Scientist: The target is a DUF3297 family protein from Methylophaga sp., possibly just one domain of it: MNDTTSLPVLPDRLSIDPKSPHHIAEIFEHNIGIRVNGKERNDVDEYCISEGWVKIASLKAVDRRGQPLMMKIKGTIEAYYL

The starting antibody Fv, numbered sequentially along each chain, is: VH: DVQLQESGPSLVKPSQTLSLTCSVTGDSISSDAWSWIRKFPGNRLEYMGYVSSSGSTFYNPSLKSRISITRDTSKNQYYLDLNSVTTEDTATYYCANEDLEYWGQGTLVTVSA VL: DIVLTQSPATLSVTPGNSVSLSCRASQSILIKLHWYQQKSHESPRLLIKYIALSVSGIPSRFSGSGSGTDFTLSINSVETEDFGMYFCQQSIRLPYTFGGGTKLEIK

Computed backbone of the complex, before any changes:
Amino acid sequence: MNDTTSLPVLPDRLSIDPKSPHHIAEIFEHNIGIRVNGKERNDVDEYCISEGWVKIASLKAVDRRGQPLMMKIKGTIEAYYL
Amino acid sequence: DVQLQESGPSLVKPSQTLSLTCSVTGDSISSDAWSWIRKFPGNRLEYMGYVSSSGSTFYNPSLKSRISITRDTSKNQYYLDLNSVTTEDTATYYCANEDLEYWGQGTLVTVSA
Amino acid sequence: DIVLTQSPATLSVTPGNSVSLSCRASQSILIKLHWYQQKSHESPRLLIKYIALSVSGIPSRFSGSGSGTDFTLSINSVETEDFGMYFCQQSIRLPYTFGGGTKLEIK
Repeated sequence: MNDTTSLPVLPDRLSIDPKSPHHIAEIFEHNIGIRVNGKERNDVDEYCISEGWVKIASLKAVDRRGQPLMMKIKGTIEAYYL
Repeated sequence: DVQLQESGPSLVKPSQTLSLTCSVTGDSISSDAWSWIRKFPGNRLEYMGYVSSSGSTFYNPSLKSRISITRDTSKNQYYLDLNSVTTEDTATYYCANEDLEYWGQGTLVTVSA
Repeated sequence: DIVLTQSPATLSVTPGNSVSLSCRASQSILIKLHWYQQKSHESPRLLIKYIALSVSGIPSRFSGSGSGTDFTLSINSVETEDFGMYFCQQSIRLPYTFGGGTKLEIK
């Protein structure tokens, strides 16, 4: 197993959106897994560990720019490299 | 109302650096993320990378360390540098925003001796 | 990388008829599938985003459907201006990837 110091540290809050202040492009050179209450999710667009939530995109509604609305799901959040 | 335009040389020799400029009007480049895409002969599209709104970059691993994307917010421009080109880099190069909703017109770059 | 496979490679149609273009992903891309049109000597033009969401200025005869790994672009009553290349694109995982395209041509 490679030394974990060669991977960027996963932050408390991270977004896949390159327009977000919480986006770190270097991290997305790697595959990331998310668990919410111990259960894996593959649909997470943003997480915050300290506040205990993830955001997922929903097609049920759109914002004023025509993008899917983000839904917040609360729980115990774990982020890890795959 | 956002418009993008590519500019740069149409002919580059093998082993040289391909350098392109994207000029953006109708929005500040610091408010979005900006991409480069290329289309090869035969209609294959390749996403090359982006520069984020914070200035960080993502590069397609297929381009390894040959690619650099930078920006100049005072000129409202961002740039592509592709080092050590070969004839396989002959393509039409497009700039676009990260969502790939707004595209430039494209510029054909031929790599030939 | 996520591979998007488009079929058929070429689709010949008489104007006025309807067609469906297929895009299949090598793994689930959830809702993050987008469709583009590219006519000769033009830039790609976004037609449909997030499987089925409309784009301003795009004729209503274009619609999208599908889920997960299987997606369809439908063109109801094809017009002569619709001939050209059609690409699907995924935005779930970097690098973003495009399908190989479907050429829509006059029969």

How does it sit?

Colleague: The heavy chain gathers around the target's Pro18 and Lys19 loop and reaches the helix carrying Ala25 and Glu29. The light chain covers a hydrophobic patch around target Leu59 and Pro68, and pairs its Lys32 with target Asp45. All structures and outcomes here are computed predictions, not measurements.

Scientist: Light Ile31 rests on target Ala57, Leu59 and Pro68. Would I31M tighten or loosen the predicted grip?

Colleague: Loosen it. Methionine reaches the same residues, but light Leu53 loses target Leu59. The flexible side chain may fit this patch less neatly.

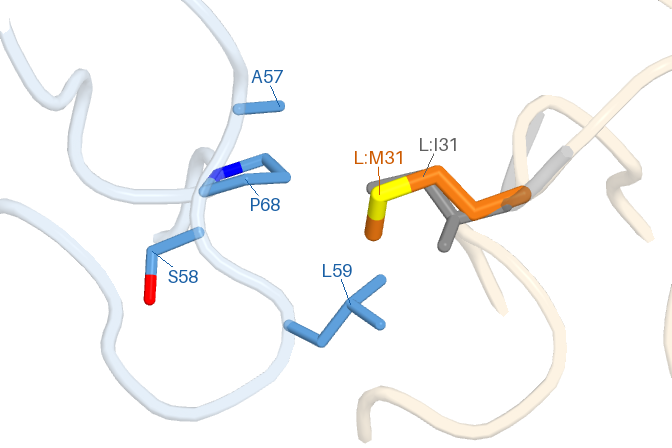
Light I31M, with the old side chain gray, the new one orange, and target Ala57, Ser58, Leu59 and Pro68 blue. Here and below, any dashes link polar atoms that lie close in one sampled model; only those that persist from model to model count as bonds in the text.

Scientist: Heavy Tyr50 lies against target Pro18, His23 and Ala25, hydrogen bonding to His23. Heavy Ser53 bonds to the Pro18 and Lys19 backbone, and light Lys32 holds Asp45. After heavy Y50H+S53A with light K32Q, does predicted binding go down?

Colleague: Yes, steeply. The candidate has no reliable placement on the target, so I can neither describe new contacts nor single out a mutation.

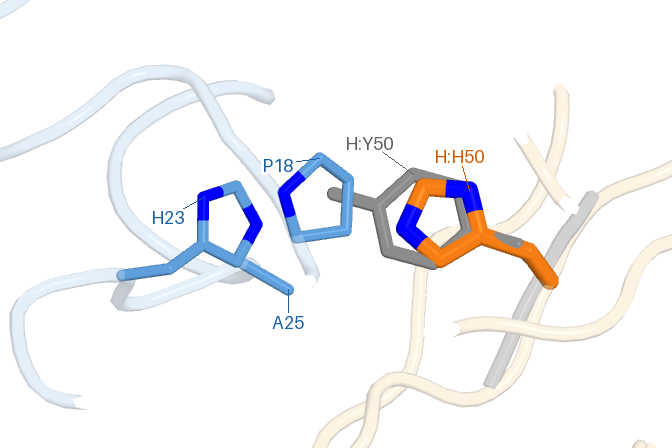
Heavy Y50H, laid onto the parent's pose, with target Pro18, His23 and Ala25.

Scientist: Heavy Ser54 only grazes target His23. Is S54T a gain or a loss?

Colleague: A wash, by the predictions. Threonine makes no lasting contact, which suggests this position contributes little.

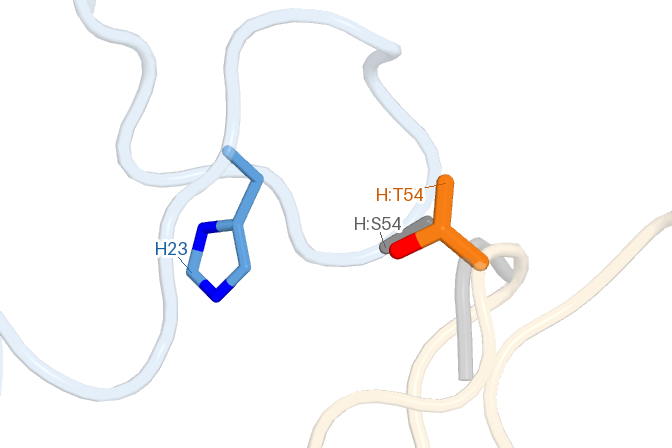
Heavy S54T beside target His23.

Scientist: Heavy Phe58 leans on target Glu29. Would F58A tighten or loosen the modelled grip?

Colleague: Tighten it, and this becomes the parent. Alanine touches both Ala25 and Glu29. Heavy Ser56 now hydrogen bonds to the Ala25 backbone, the backbone of heavy Tyr59 bonds to Glu29, and heavy Lys64 meets Glu29 too. Heavy Glu98 also stops sitting near the like charge of target Asp17. The bulky ring was probably holding the loop away from the helix.

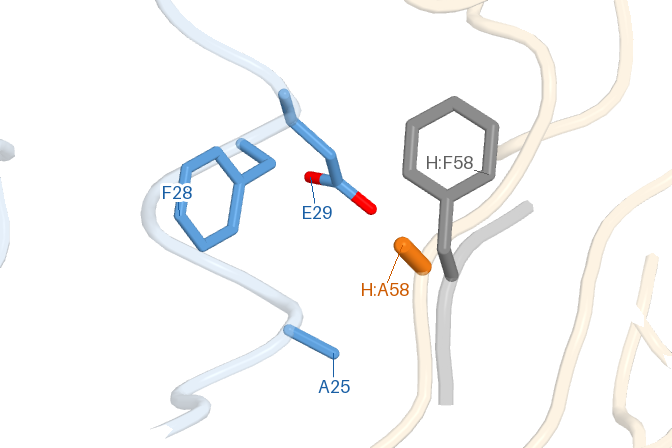
Heavy F58A with target Ala25, Phe28 and Glu29.

Scientist: Heavy Thr57 skims the target helix, heavy Glu98 touches Pro18, and light Ala52 has no stable partner. With heavy T57I+E98I and light A52I, does binding drop?

Colleague: No, it is predicted to rise, and all three pass into the new parent. Heavy Ile98 covers target Pro18 and Lys19, light Ile52 reaches Leu59, and heavy Ile57 still only skims. Heavy Asp99 regains a salt bridge to Lys19, though heavy Ser53 gives up a hydrogen bond. Added hydrophobic contact is a plausible reason, but the credit is shared.

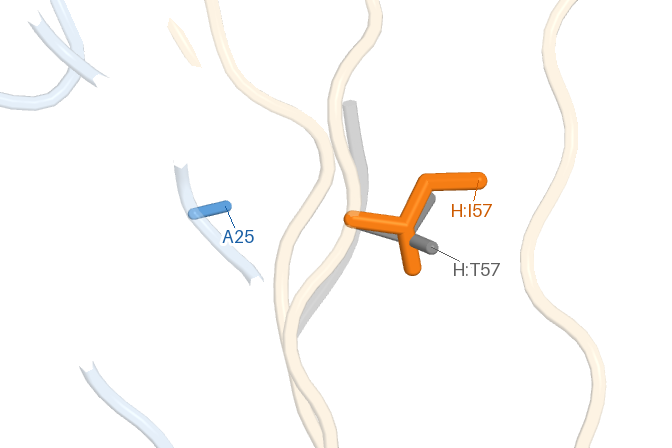
Heavy T57I near target Ala25.

Scientist: Heavy Ser53 meets target Pro18 and Lys19, Ser56 bonds to Ala25, and the Tyr59 backbone bonds to Glu29. Is heavy S53E+S56V+Y59K a gain or a loss?

Colleague: A large predicted loss. Glu53 keeps the loop contacts, but Val56 has no hydroxyl to bond with and Lys59 leaves the target. Heavy Ala58 and Lys64 lose helix contacts too, so weaker attachment there is the likely cause.

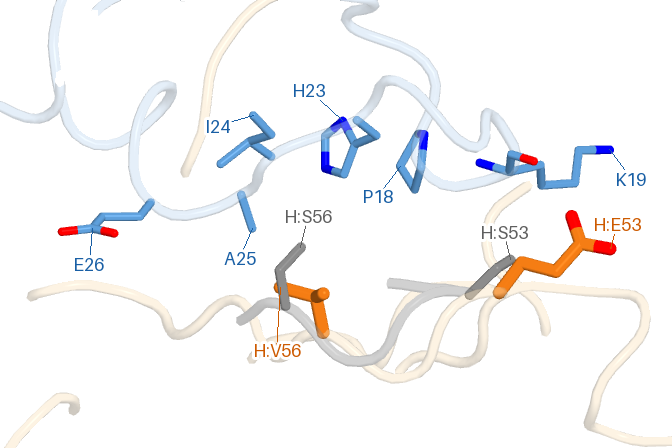
Heavy S53E+S56V with target Pro18, Lys19, His23, Ala25 and Glu26.

Scientist: Heavy Asp32 touches target Lys19, heavy Ile57 skims the helix, and light Lys32 pairs with Asp45. What do heavy D32E+I57T and light K32L do to the grip?

Colleague: They loosen it greatly in the model. The heavy replacements keep similar contacts, but light Leu32 cannot form the salt bridge and loses touch with the target. That is my main suspect, though it is not isolated.

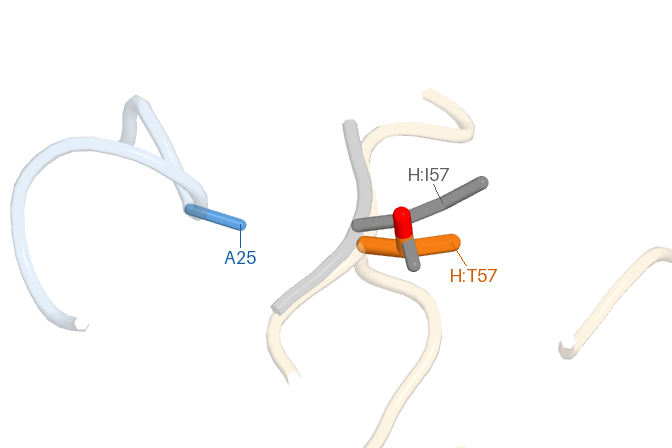
Heavy I57T near target Ala25.

Scientist: Light Leu94 sits on target Phe28 and Glu29, while heavy Ser54 and Ile57 are peripheral. After heavy S54T+I57T with light L94F, does predicted binding fall?

Colleague: No, it stays level. Light Phe94 keeps only Glu29 and light Arg93 loses its bond to target Asn31, while heavy Ser53 gains bonds to the loop backbone. Both threonines stay peripheral, hinting that heavy Ile57 is not essential.

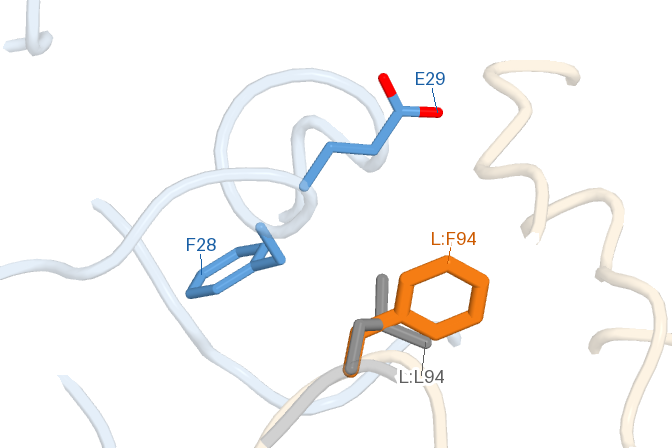
Light L94F with target Phe28 and Glu29.

Scientist: Heavy Ala33 sits against target Pro18. Is A33I a gain or a loss?

Colleague: A large loss, as modelled. Isoleucine also reaches Lys19, but its neighbors pay: heavy Asp32 loses Lys19, Ser52 loses Pro18, and Tyr50 loses its packing against His23. It seems to crowd an already snug site.

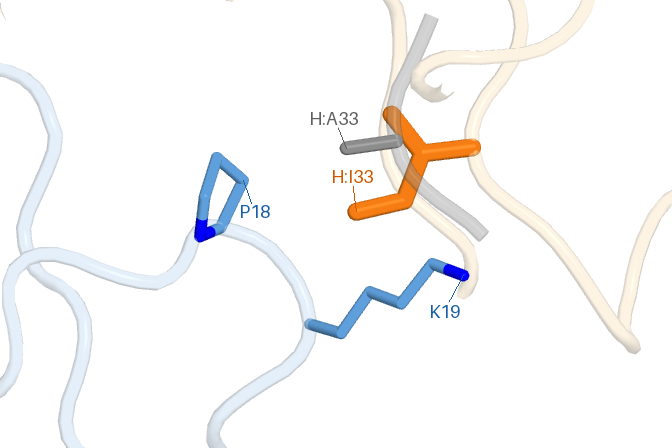
Heavy A33I with target Pro18 and Lys19.

Scientist: Heavy Tyr50 spans target Pro18, His23 and Ala25. Would Y50L tighten or loosen the hold?

Colleague: Loosen it sharply, the predictions say. Leucine merely brushes Ala25, the His23 hydrogen bond is gone, and heavy Ser52, Ser56 and Tyr59 lose contacts. Tyrosine's broad ring and hydroxyl appear to tie the target's loop and helix into one site, which hydrophobicity alone cannot do.

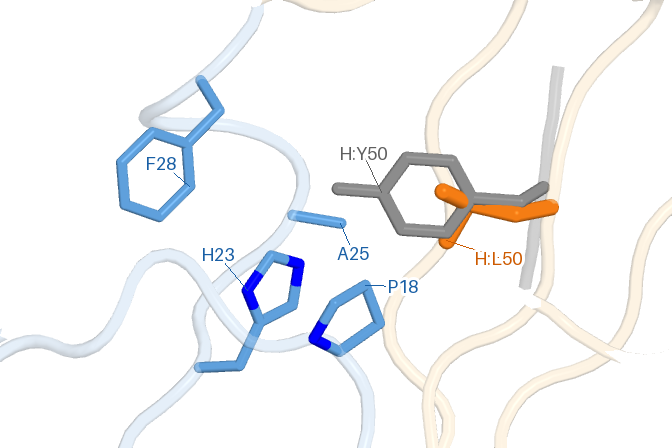
Heavy Y50L with target Pro18, His23, Ala25 and Phe28.

Scientist: Heavy Ser52 and Ser53 hug the target's Pro18 loop, and light Lys32 holds Asp45. Does binding decline with heavy S52P+S53R and light K32R?

Colleague: Yes, a steep decline is predicted. Light Arg32 keeps the salt bridge and adds target Ile16, and heavy Arg53 keeps the backbone bond. But heavy Pro52 hardly reaches Pro18, and heavy Ser56 lets go of Ala25. Proline may distort the binding loop, although arginine near target Lys19 could also hurt.

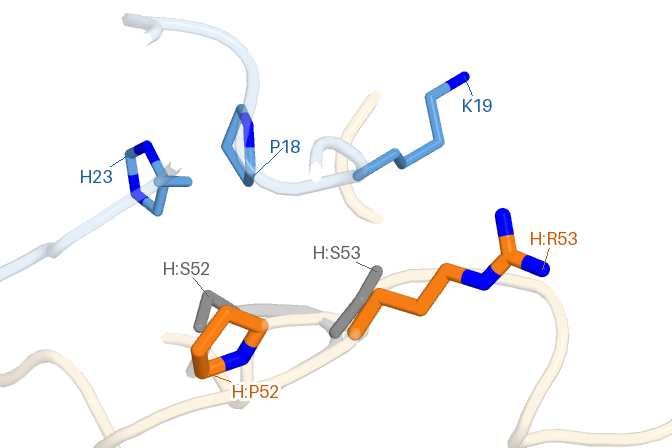
Heavy S52P+S53R with target Pro18, Lys19 and His23.

Scientist: Heavy Ser56 touches target Ala25 and bonds to its backbone. Is S56Y a gain or a loss?

Colleague: A predicted loss. Tyrosine spreads over His23, Ile24 and Ala25, but the hydrogen bond disappears, and heavy Ala58, Tyr59 and Lys64 lose helix contacts. As with valine, a larger residue seems to prevent a close approach.

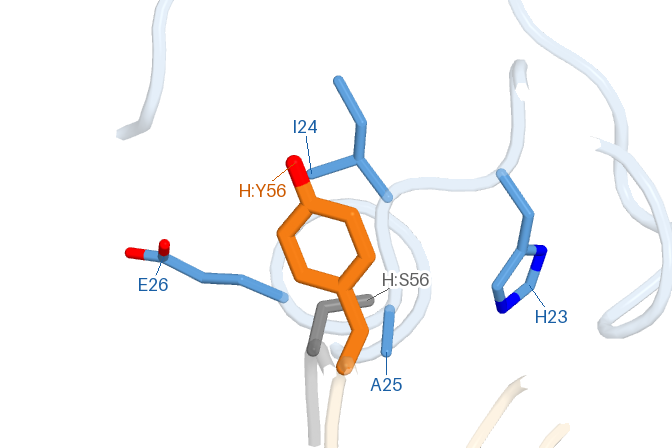
Heavy S56Y with target His23, Ile24, Ala25 and Glu26.

Scientist: Light Ile31 now rests on target Leu59 and Pro68. Would I31F tighten or loosen the modelled grip?

Colleague: Neither, likely. Phenylalanine trades Pro68 for Ala57, while heavy Asp32 and Ile98 slip off Lys19. The patch apparently has room for a ring, so size alone does not explain methionine's result.

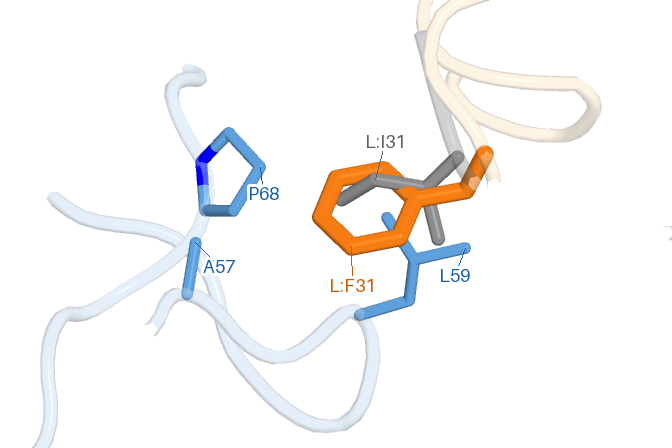
Light I31F with target Ala57, Leu59 and Pro68.

Scientist: Heavy Tyr50 bridges the target's loop and helix, light Lys32 pairs with Asp45, and light Leu94 covers Phe28 and Glu29. After heavy Y50A with light K32R+L94Q, does predicted binding go down?

Colleague: Yes, a long way. Heavy Ala50 loses contact and light Gln94 just grazes Phe28, while light Arg32 keeps the salt bridge and touches Ile16. Given the leucine result, removing the tyrosine could be enough to explain this.

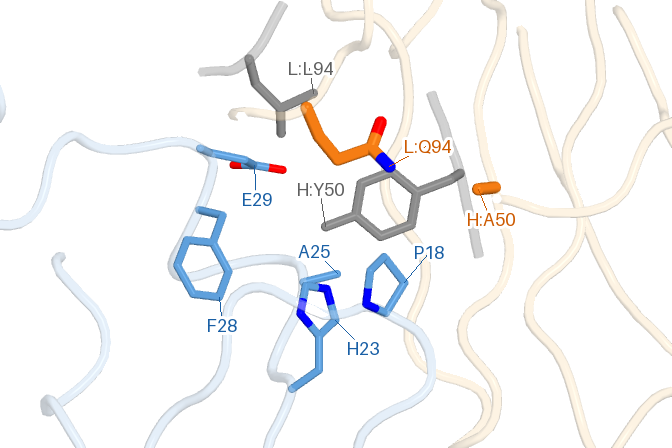
Heavy Y50A and light L94Q with target Pro18, His23, Ala25, Phe28 and Glu29.

Scientist: Heavy Ser53 touches target Lys19 and shares a backbone hydrogen bond with Pro18. Is S53V a gain or a loss?

Colleague: Seemingly neither, in the model. Valine keeps both, with small contact shifts elsewhere. A bond between backbones needs no hydroxyl, which probably explains the tolerance.

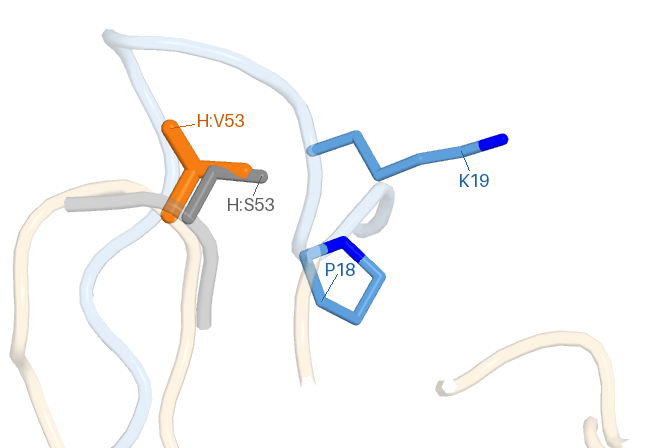
Heavy S53V with target Pro18 and Lys19.

Scientist: Heavy Ala58 meets target Ala25 and Glu29, light Lys32 holds Asp45, and light Tyr50 lies on Pro68. Would heavy A58L with light K32Y+Y50P tighten or loosen the grip?

Colleague: Loosen it drastically, by prediction, and no dependable binding pose emerges. Added bulk at the helix, a removed charge and a proline replacing a ring could each contribute.

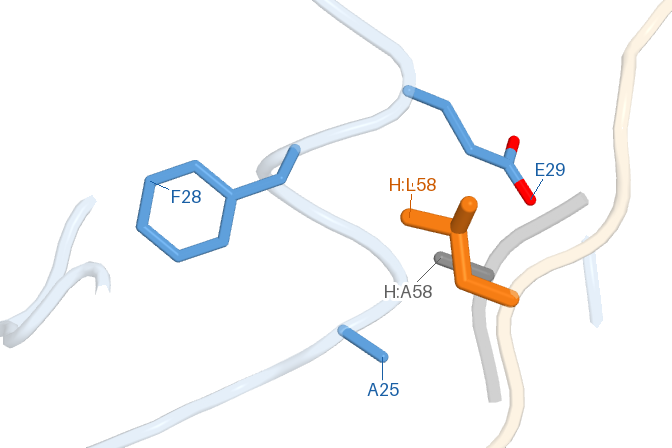
Heavy A58L with target Ala25, Phe28 and Glu29.

Scientist: Light Leu94 covers target Phe28 and Glu29. With L94F alone, does predicted binding fall?

Colleague: No, it stays level. Phenylalanine covers both, and heavy Asp32 loses Lys19. Either hydrophobic side chain seems adequate here.

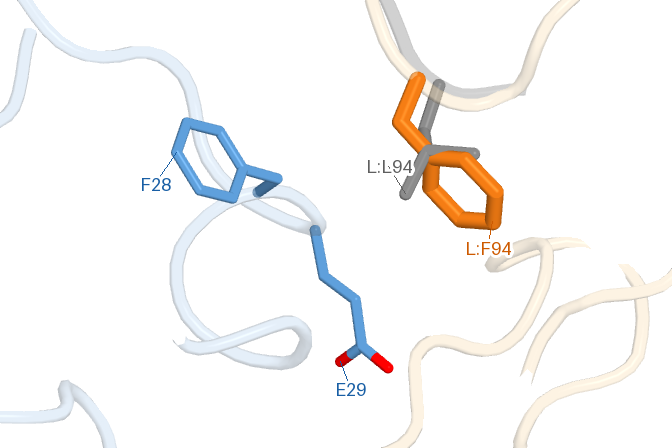
Light L94F with target Phe28 and Glu29.

Scientist: Heavy Ala33 touches target Pro18. Is A33P a gain or a loss?

Colleague: A predicted loss, though milder than with isoleucine. Proline adds Lys19, but heavy Asp32 and Ile98 lose it, and light Lys49 loses its bond to target Gln67. Again, extra bulk seems to displace useful neighbors.

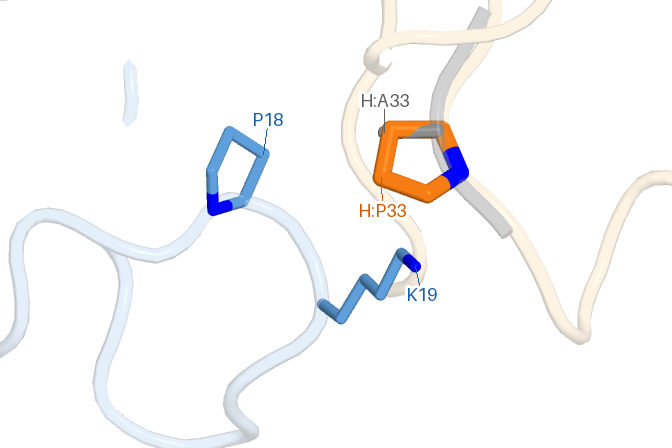
Heavy A33P with target Pro18 and Lys19.

Scientist: Which design comes out best overall?

Colleague: The parent carrying heavy T57I+F58A+E98I and light A52I. It is predicted to bind far better than the start, with a confidently modelled interface. Its sequence is: VH: DVQLQESGPSLVKPSQTLSLTCSVTGDSISSDAWSWIRKFPGNRLEYMGYVSSSGSIAYNPSLKSRISITRDTSKNQYYLDLNSVTTEDTATYYCANIDLEYWGQGTLVTVSA VL: DIVLTQSPATLSVTPGNSVSLSCRASQSILIKLHWYQQKSHESPRLLIKYIILSVSGIPSRFSGSGSGTDFTLSINSVETEDFGMYFCQQSIRLPYTFGGGTKLEIK

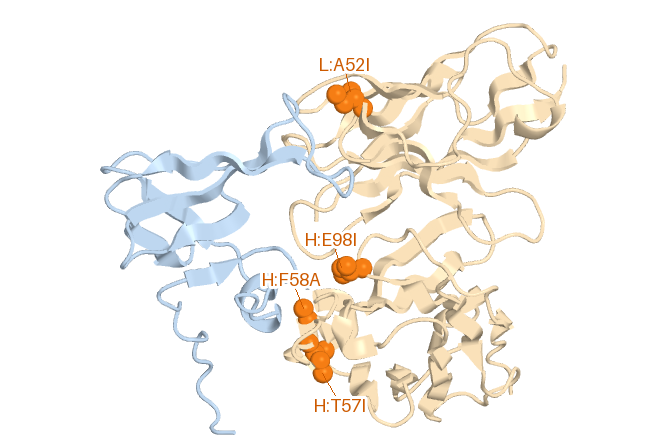
The whole final complex, target pale blue and binder pale orange, with side chains that differ from the start as orange spheres.

Scientist: So what does this target want from a binder?

Colleague: Around target Pro18, Lys19 and His23, the predictions favor tyrosine at heavy 50 and a small alanine at heavy 33. Heavy Ser52, the backbone of heavy 53, Ile98 and the Asp99 salt bridge complete that site. At the helix, they favor small residues, heavy Ser56 and Ala58, which appear to let heavy Tyr59 and Lys64 reach Glu29.

On the light chain, they favor hydrophobic residues at 31, 52 and 53 over the target's Leu59 patch, and leucine or phenylalanine at 94. Lysine at light 32, facing Asp45, looks worth keeping, although it only ever changes alongside other mutations.

They argue against replacing heavy Tyr50, adding bulk at heavy 33, 56 or 58, and putting methionine at light 31. A larger side chain that touches more of the target can still lower predicted binding when its neighbors lose their hold.